User: My target is an isochorismatase-like domain-containing protein from Actinomycetes, paired with a 73-residue minibinder.

Target sequence: MELDPRTTATVAVHCQGDIVGPAGAFADFFHQQIVERNVLAQVGAVNDAVRGAGGTVVYTRVAWKPDFSDLEANSPLLQIVAQSGCLKEGSELADIVDALAPRSNDLVVTHQRIGGFADSELDATLRSKGISTLIFTGVATNASVEGTARVASDLGYRVIVVADACSAATAEAHEASINSLSLFAEIATVADIQAALHVPVGESA

Starting binder: SRRIEVDDEWRNSFEFFLPMIQARRAAREFGLKEIYRMTGKELAEALVRLMEEEGLTAEEAGERLIELVKRRQ

Modelled complex:
């Protein structure tokens, strides 16, 4: 595959303590697959490859006011959040995990839905940087990753999903989501991304 | 013989999300050692057992488990 880093962003979805951390509210559901698939290291490898090639690194982060006044619990998943009291702005577990800490030039887009585009600055931010290709990583494959990737496709982005840098609650849920996403996105591995972002030989200072 | 479902199916079922999250929260708040020492699988199995034996929903089983463990401690 070919990638132009000037028009490419990676979007790391919901790598927050409550979702991907061992002490998070969702740990019983997501943490086993994250460990087994080494997802945080794989996300980090994609971020490093994109950043090193001069591309854009974006994190989507879901968080609500501590009183949940900005939470519209219109779905079963958001009703669970409202009742569990997780992902509150200002709490440590609402932050991106230390293993994936954003760097000074990285972008963090905070939103209040399941997918990262709805009622957020994500599309405007990406367009302002001339981005036309999005590389998705993160958790969960069949929820926030899939939902954000499908909207990205409808918005006209070239969409790539890095299957070995995503996980769901089970391998089965993950694979079903990847199969569905293959209708709308190129399915890649971390190795594919690293190879595609290799600089040409002879471009030295 | 009666069998309790013990595979990973509970991880994909929304009915287990809230009662398990709330059980963990209660364990931290009230020092419920029996619950916070359980693996996720053990906690799901405990809920399924209560659902089957007492005819409860997963949410009701979560509340019931918290009540039972509180009384033992």
């Amino acid at each position: 595959m070919e990638l132009d880093p000037r028009t490419t962003a990676t979007v790391a979805v919901h790598c927050q303590g409550d979702i991907v951390g061992p002490a998070g509210a969702f740990a019983d559901f997501f943490h086993q697959q994250i460990v087994e698939r080494n997802v945080l290291a794989q996300v980090g490898a994609v971020n490093d490859a994109v950043r090193g090639a001069g591309g854009t690194v974006v994190y989507t982060r879901v968080a609500w006011k501590p009183d949940f006044s900005d939470l519209e619990a219109n779905s079963p998943l958001l009703q669970i959040v409202a009742q569990s009291g997780c992902l509150k702005e200002g709490s440590e577990l609402a932050d991106i995990v230390d293993a994936l800490a954003p760097r000074s030039n990285d972008l963090v887009v905070t939103h209040q839905r399941i997918g990262g585009f709805a009622d957020s600055e994500l599309d405007a931010t990406l367009r302002s940087k001339g981005i036309s290709t999005l590389i998705f990583t993160g958790v969960a494959t069949n929820a926030s990753v899939e939902g954000t990737a499908r909207v990205a496709s409808d918005l006209g982005y070239r969409v790539i999903v890095v299957a070995d840098a995503c996980s769901a609650a089970t391998a089965e849920a993950h694979e079903a989501s990847i199969n569905s996403l293959s209708l709308f996105a190129e399915i890649a591995t971390v190795a594919d991304i690293q190879a595609a972002l290799h600089v040409p030989v002879g471009e030295s200072a | 013989s009666r069998r309790i479902e013990v595979d990973d199916e509970w991880r994909n079922s929304f009915e287990f999300f809230l009662p398990m999250i709330q059980a963990r929260r209660a364990a931290r708040e009230f020092g419920l050692k029996e619950i916070y020492r359980m693996t996720g699988k053990e906690l799901a199995e405990a809920l399924v057992r209560l659902m089957e034996e007492e005819g409860l929903t997963a949410e009701e089983a979560g509340e019931r488990l918290i009540e039972l463990v509180k009384r033992r401690q």

What is the site like?

Reply: It spans target helices and loops, with hydrophobic Phe26, Phe29 and Ile80 alongside polar Asp28, Gln83, Ser84 and Thr170. The binder meets it with its first helix and the preceding loop. All structures and outcomes here are model predictions, untested by experiment.

User: How do R11V and L18N alter the way the binder recognises the target?

Reply: Predicted recognition worsens sharply, so the starting design stays. Binder Arg11 originally touches target Phe29 and Ala169 and hydrogen-bonds to Gln32, while binder Leu18 rests against target Gln83. Valine cannot make that bond and asparagine is polar, but the variant has no reliable pose to show which matters.

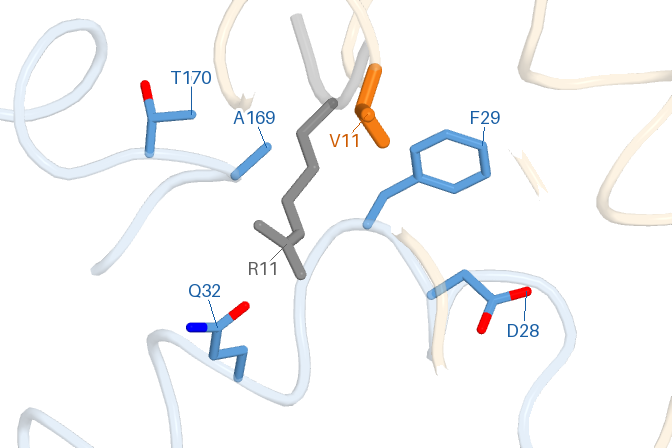
R11V near target Phe29, Gln32 and Ala169, with the old side chain gray, the new one orange and target residues blue. These views use one predicted model apiece and draw its polar contacts as dashes; the discussion ignores those that don't recur across predictions.

User: Would you expect F17L and I21T to help the binder engage the target?

Reply: No, they should hinder it greatly, and both are dropped. Leu17 keeps the phenylalanine's partners, target Phe26, Phe29 and Ile80. Thr21 retains target Ser84 but loses isoleucine's contacts with Ala25 and Phe26. A smaller, more polar side chain may cover that nonpolar patch poorly.

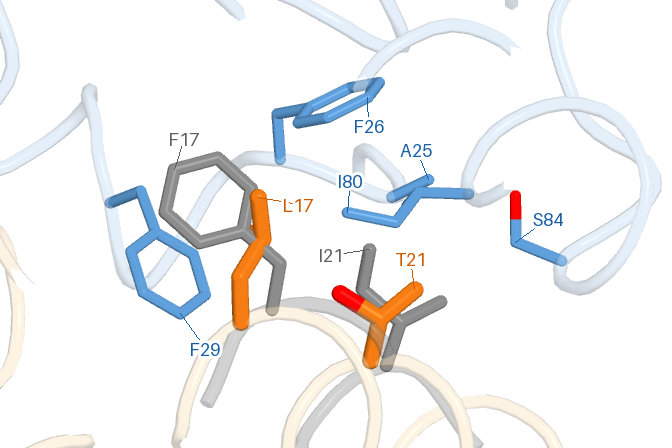
I21T and F17L beside target Ala25, Phe26, Phe29, Ile80 and Ser84.

User: Would L18Y with M20L be a step backward?

Reply: Yes, predicted binding is far worse, so neither is kept. Tyr18 still meets target Gln83, whereas Leu20 holds target Phe29 but loses methionine's contact with Asp28. Leucine's shorter reach or tyrosine's bulk could be responsible.

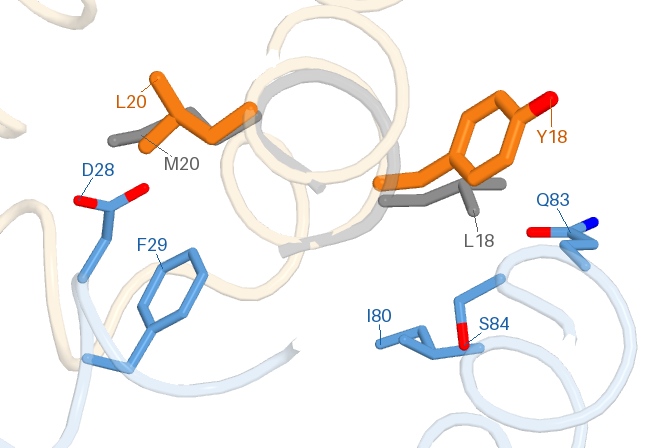
L18Y and M20L with target Asp28, Phe29 and Gln83.

User: Do W10M and F17M strengthen the binder's hold?

Reply: No, modelled binding weakens, and the starting design stands. Met17 preserves the contacts with target Phe26, Phe29 and Ile80. Met10, however, gives up tryptophan's packing against target Asp28 and Phe29, and binder Asn12 loses its hydrogen bond to target Thr170. The broad ring may help seat this loop.

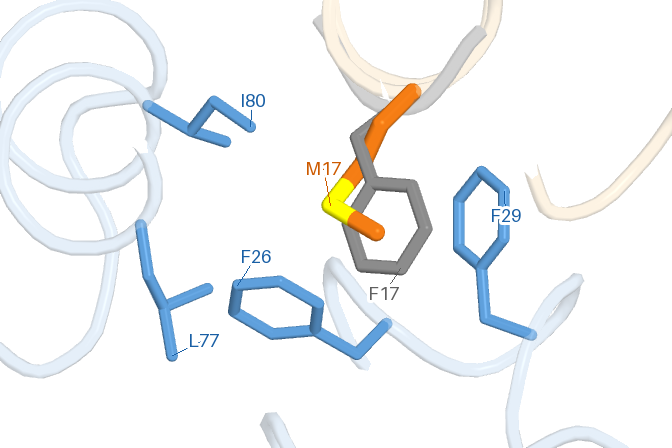
F17M among target Phe26, Phe29, Leu77 and Ile80.

User: Is the E5V, R25Q variant worth synthesizing for tighter binding?

Reply: Likely yes: it is predicted to bind better and becomes the best design so far. Binder position 5 makes no lasting target contact either way. Gln25 keeps arginine's hydrogen bond to the target Ser84 backbone, so that bond needs no positive charge. Binder Leu18 replaces Ile21 against Ser84, but these contacts hardly explain the gain.

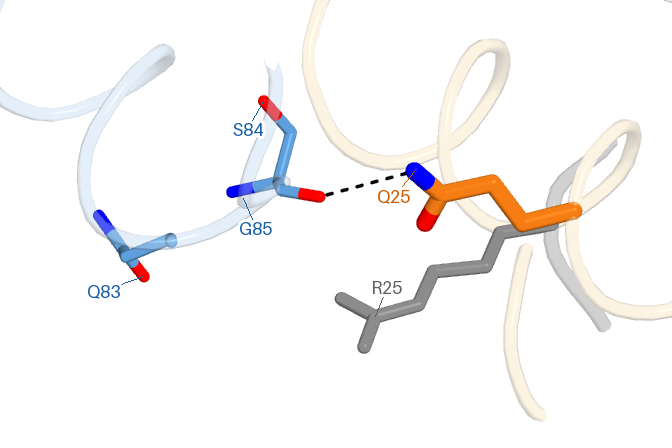
R25Q next to target Gln83, Ser84 and Gly85.

User: How does adding W10K, R11Y and F17L change recognition?

Reply: It is predicted to worsen greatly, so all three are discarded. Lys10 loses tryptophan's contacts with target Asp28 and Phe29. Tyr11 hydrogen-bonds to target Gln32 but leaves Ala169, and Leu17 keeps its partners. As with W10M, the bond from binder Asn12 to target Thr170 disappears, again suggesting a loosened loop.

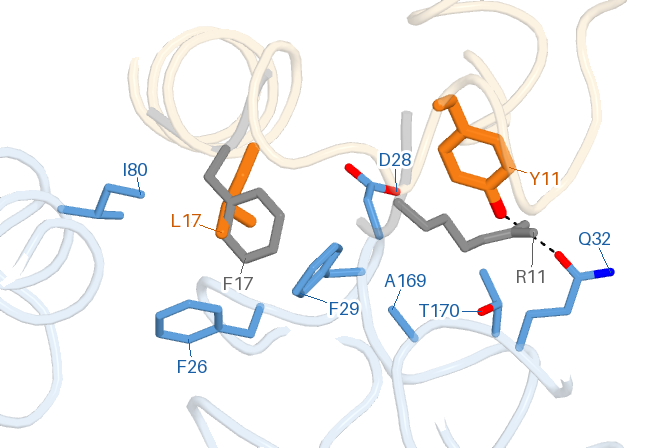
F17L and R11Y with target Phe26, Phe29, Gln32, Ile80 and Ala169.

User: Would you expect R11D, F16L and G40A to help engagement?

Reply: No, they should hinder it, and none is kept. Asp11 abandons target Gln32 and Ala169, perhaps because it is short and brings negative charge near target Asp28. Binder position 16 only grazes target Phe29 before and after, while Ala40 now presses against Asp28. The pose shifts, and the bond to target Thr170 is lost.

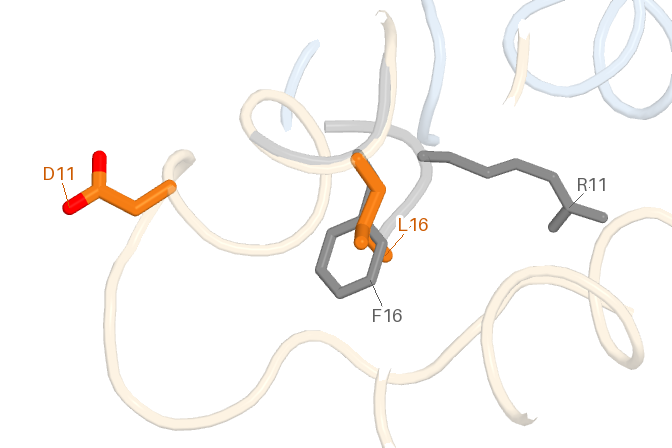
R11D and F16L, with the previous binder overlaid on the variant's pose and no target residue near enough to draw.

User: Would R11Y with L18S set the binder back?

Reply: Yes, by a wide predicted margin, so both are left behind. Binder Arg11 lies against target Gln32 and Ala169, and binder Leu18 against target Gln83 and Ser84. Serine offers much less nonpolar surface than leucine, but the variant's placement is too uncertain to trace new contacts.

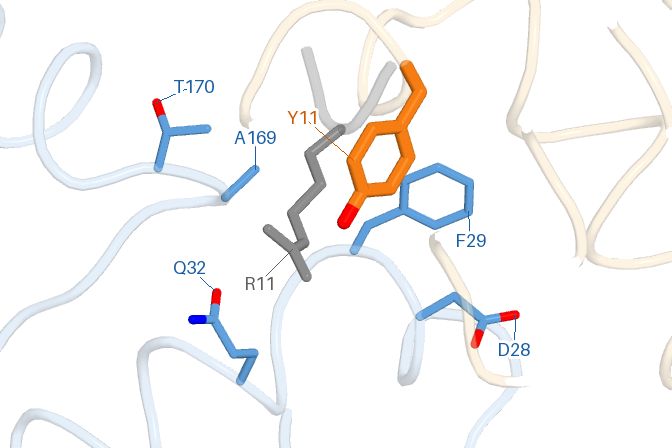
R11Y overlaid on the earlier design's pose, near target Phe29, Gln32 and Ala169.

User: Do R11F and I21L give a firmer hold?

Reply: No, computed binding is much weaker, and the E5V, R25Q design remains. Phe11 trades target Gln32 and Ala169 for Phe29, and Leu21 trades target Phe26 for Ser84. The pose moves, binder Trp10 leaves target Asp28 and Phe29, and the Thr170 bond breaks. The new ring may compete with Trp10.

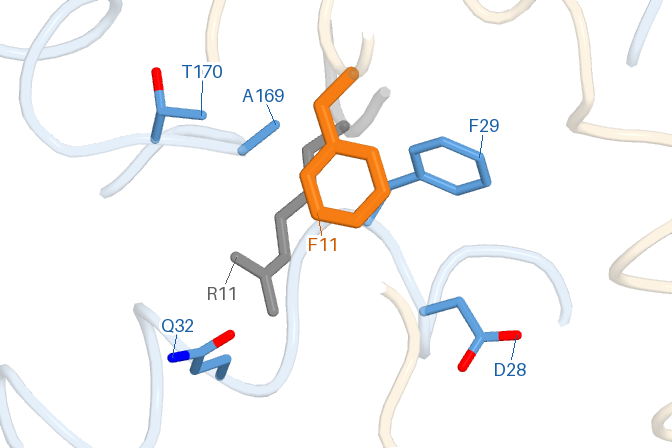
R11F near target Asp28, Phe29, Gln32, Ala169 and Thr170.

User: Is F17L with L18M worth making?

Reply: No, it is predicted to bind far worse and is set aside. Leu17 again touches target Phe26, Phe29 and Ile80, while Met18 keeps target Gln83 and swaps Ser84 for Ile80. The contacts do not explain the drop, although every variant with F17L so far fares very poorly.

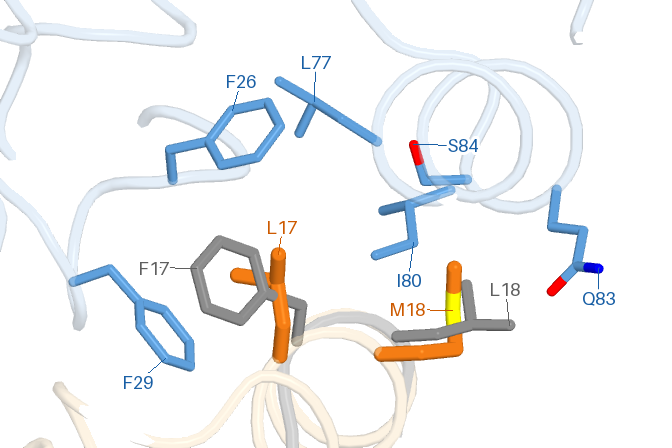
F17L and L18M beside target Phe26, Phe29, Ile80, Gln83 and Ser84.

User: What do E9N, F16L and F17M do to recognition?

Reply: Predicted recognition improves, making this the best design so far. Binder position 9 stays clear of the target, and Leu16 merely brushes target Phe29. Met17 keeps target Phe26, Phe29 and Ile80, while binder Phe14 gains target Pro76 and Leu77, and binder Leu18 moves from Ser84 to Ile80.

Flexible methionine may let the helix settle across this hydrophobic surface. Still, F16L and F17M each appear in an earlier unfavorable variant, so the credit belongs to the combination.

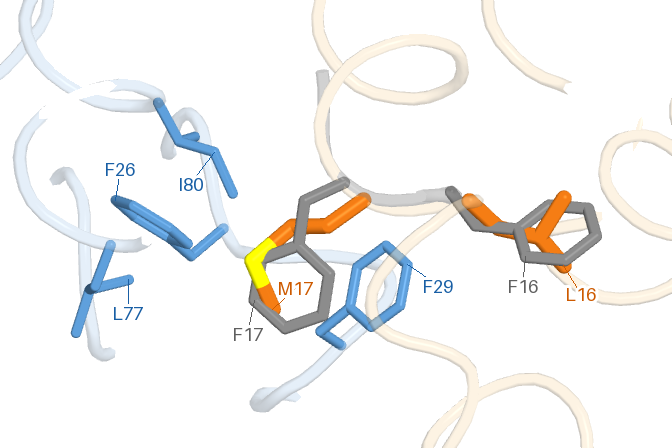
F17M and F16L near target Phe26, Phe29, Leu77 and Ile80.

User: Should F14D and Q22E help the binder engage?

Reply: No, they are expected to hinder it severely and are dropped. Binder Phe14 covers target Pro76, Leu77 and Ile80, whereas Asp14 has no stable contact. Binder position 22 just skims target Gln83 either way. The likelier cause is a carboxylate replacing a ring at a hydrophobic patch.

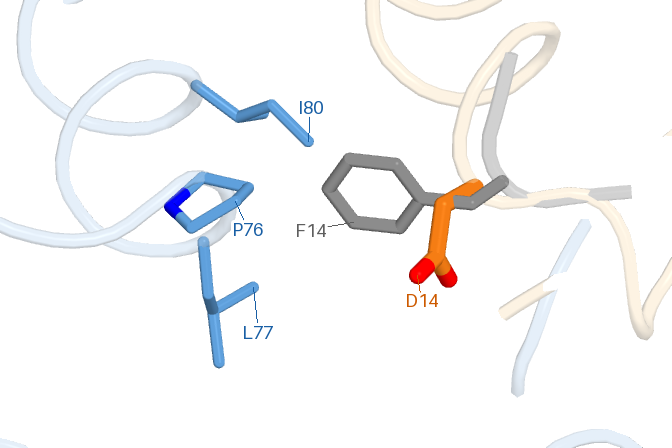
F14D beside target Pro76, Leu77 and Ile80.

User: Would R11P and S13H be a step backward?

Reply: No, a predicted step forward, giving the new best design so far. Pro11 gives up arginine's contact with target Gln32 and its hydrogen bond to the Asp28 backbone, but keeps Phe29 and Ala169 and adds Thr170. His13, like serine, only grazes target Phe29. Binder Asn12 gains a hydrogen bond to target Glu172. Proline may stiffen the loop in a useful shape, though its effect is not isolated.

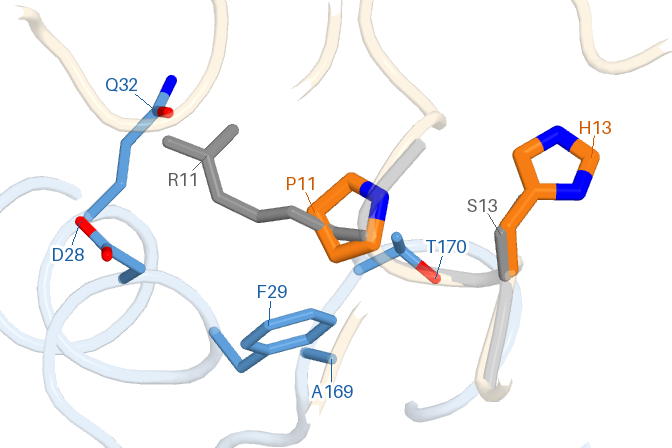
R11P and S13H near target Phe29, Gln32, Ala169 and Thr170.

User: Do N12H and I21V strengthen the hold?

Reply: No, predicted binding weakens, so neither is retained. His12 loses asparagine's hydrogen bonds to target Thr170 and Glu172 and only brushes Thr170. Val21, though smaller than isoleucine, still meets target Ala25 and Phe26. The missing bonds are the more visible explanation.

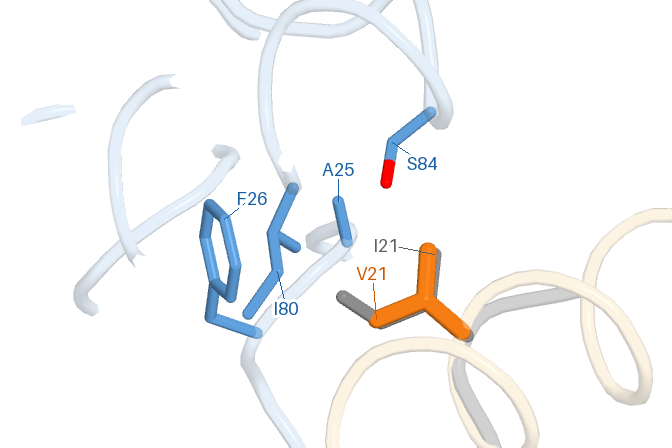
I21V with target Ala25, Phe26, Ile80 and Ser84.

User: Is the H13L, F14L, G40Y variant worth synthesizing?

Reply: No, its predicted binding is much worse. Leu13 stays marginal, and Leu14 loses target Leu77 and barely reaches Pro76 and Ile80. Tyr40, far larger than glycine, lands on target Asp28 and Phe29, while binder Trp10 loses both and Pro11 loses Phe29. Tyrosine may crowd out the loop while leucine underfills the hydrophobic patch.

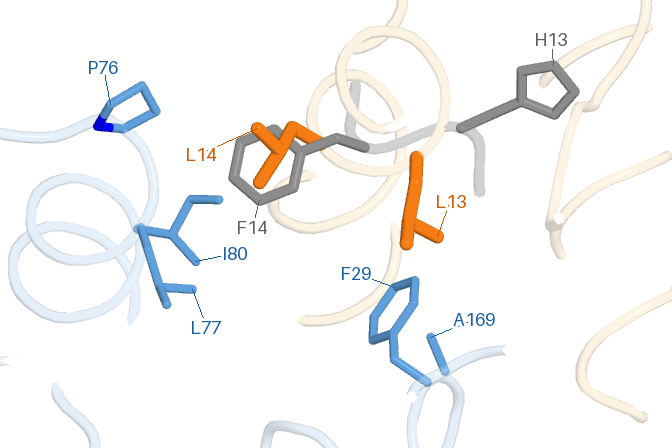
F14L and H13L near target Phe29, Pro76, Leu77, Ile80 and Ala169.

User: Which design is best overall?

Reply: The one carrying E5V, E9N, R11P, S13H, F16L, F17M and R25Q. It is predicted to bind far better than the start, with a confidently modelled interface.

Final binder: SRRIVVDDNWPNHFELMLPMIQARQAAREFGLKEIYRMTGKELAEALVRLMEEEGLTAEEAGERLIELVKRRQ

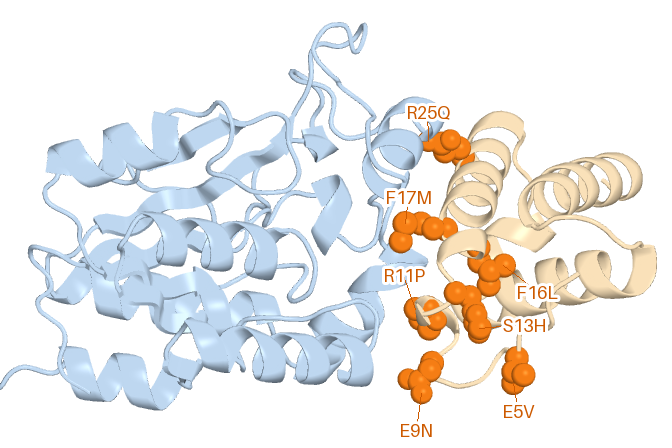
The final complex, with the target pale blue, the binder pale orange and side chains differing from the start as orange spheres.

User: What does this target want from a binder?

Reply: The predictions favor broad hydrophobic coverage. Binder Trp10 and Met20 lie over target Asp28 and Phe29, and aromatic Phe14 covers Pro76, Leu77 and Ile80. Flexible Met17 spans target Phe26, Phe29 and Ile80, with Leu18 against Ile80 and Gln83, and Ile21 against Ala25 and Phe26.

They also favor compact Pro11 in the binder's loop, and well-placed polar groups: Asn12 bonding to target Thr170 and Glu172, Gln25 bonding to the Ser84 backbone, and Arg24 forming a salt bridge with Asp28.

Since the substitutions come in groups, the warnings are inferences. On the binder, the predictions argue against replacing Trp10, Asn12, Phe14, Leu18 or Ile21, and against leucine at 17 or 20, aromatics, valine or aspartate at 11, and added bulk at 40.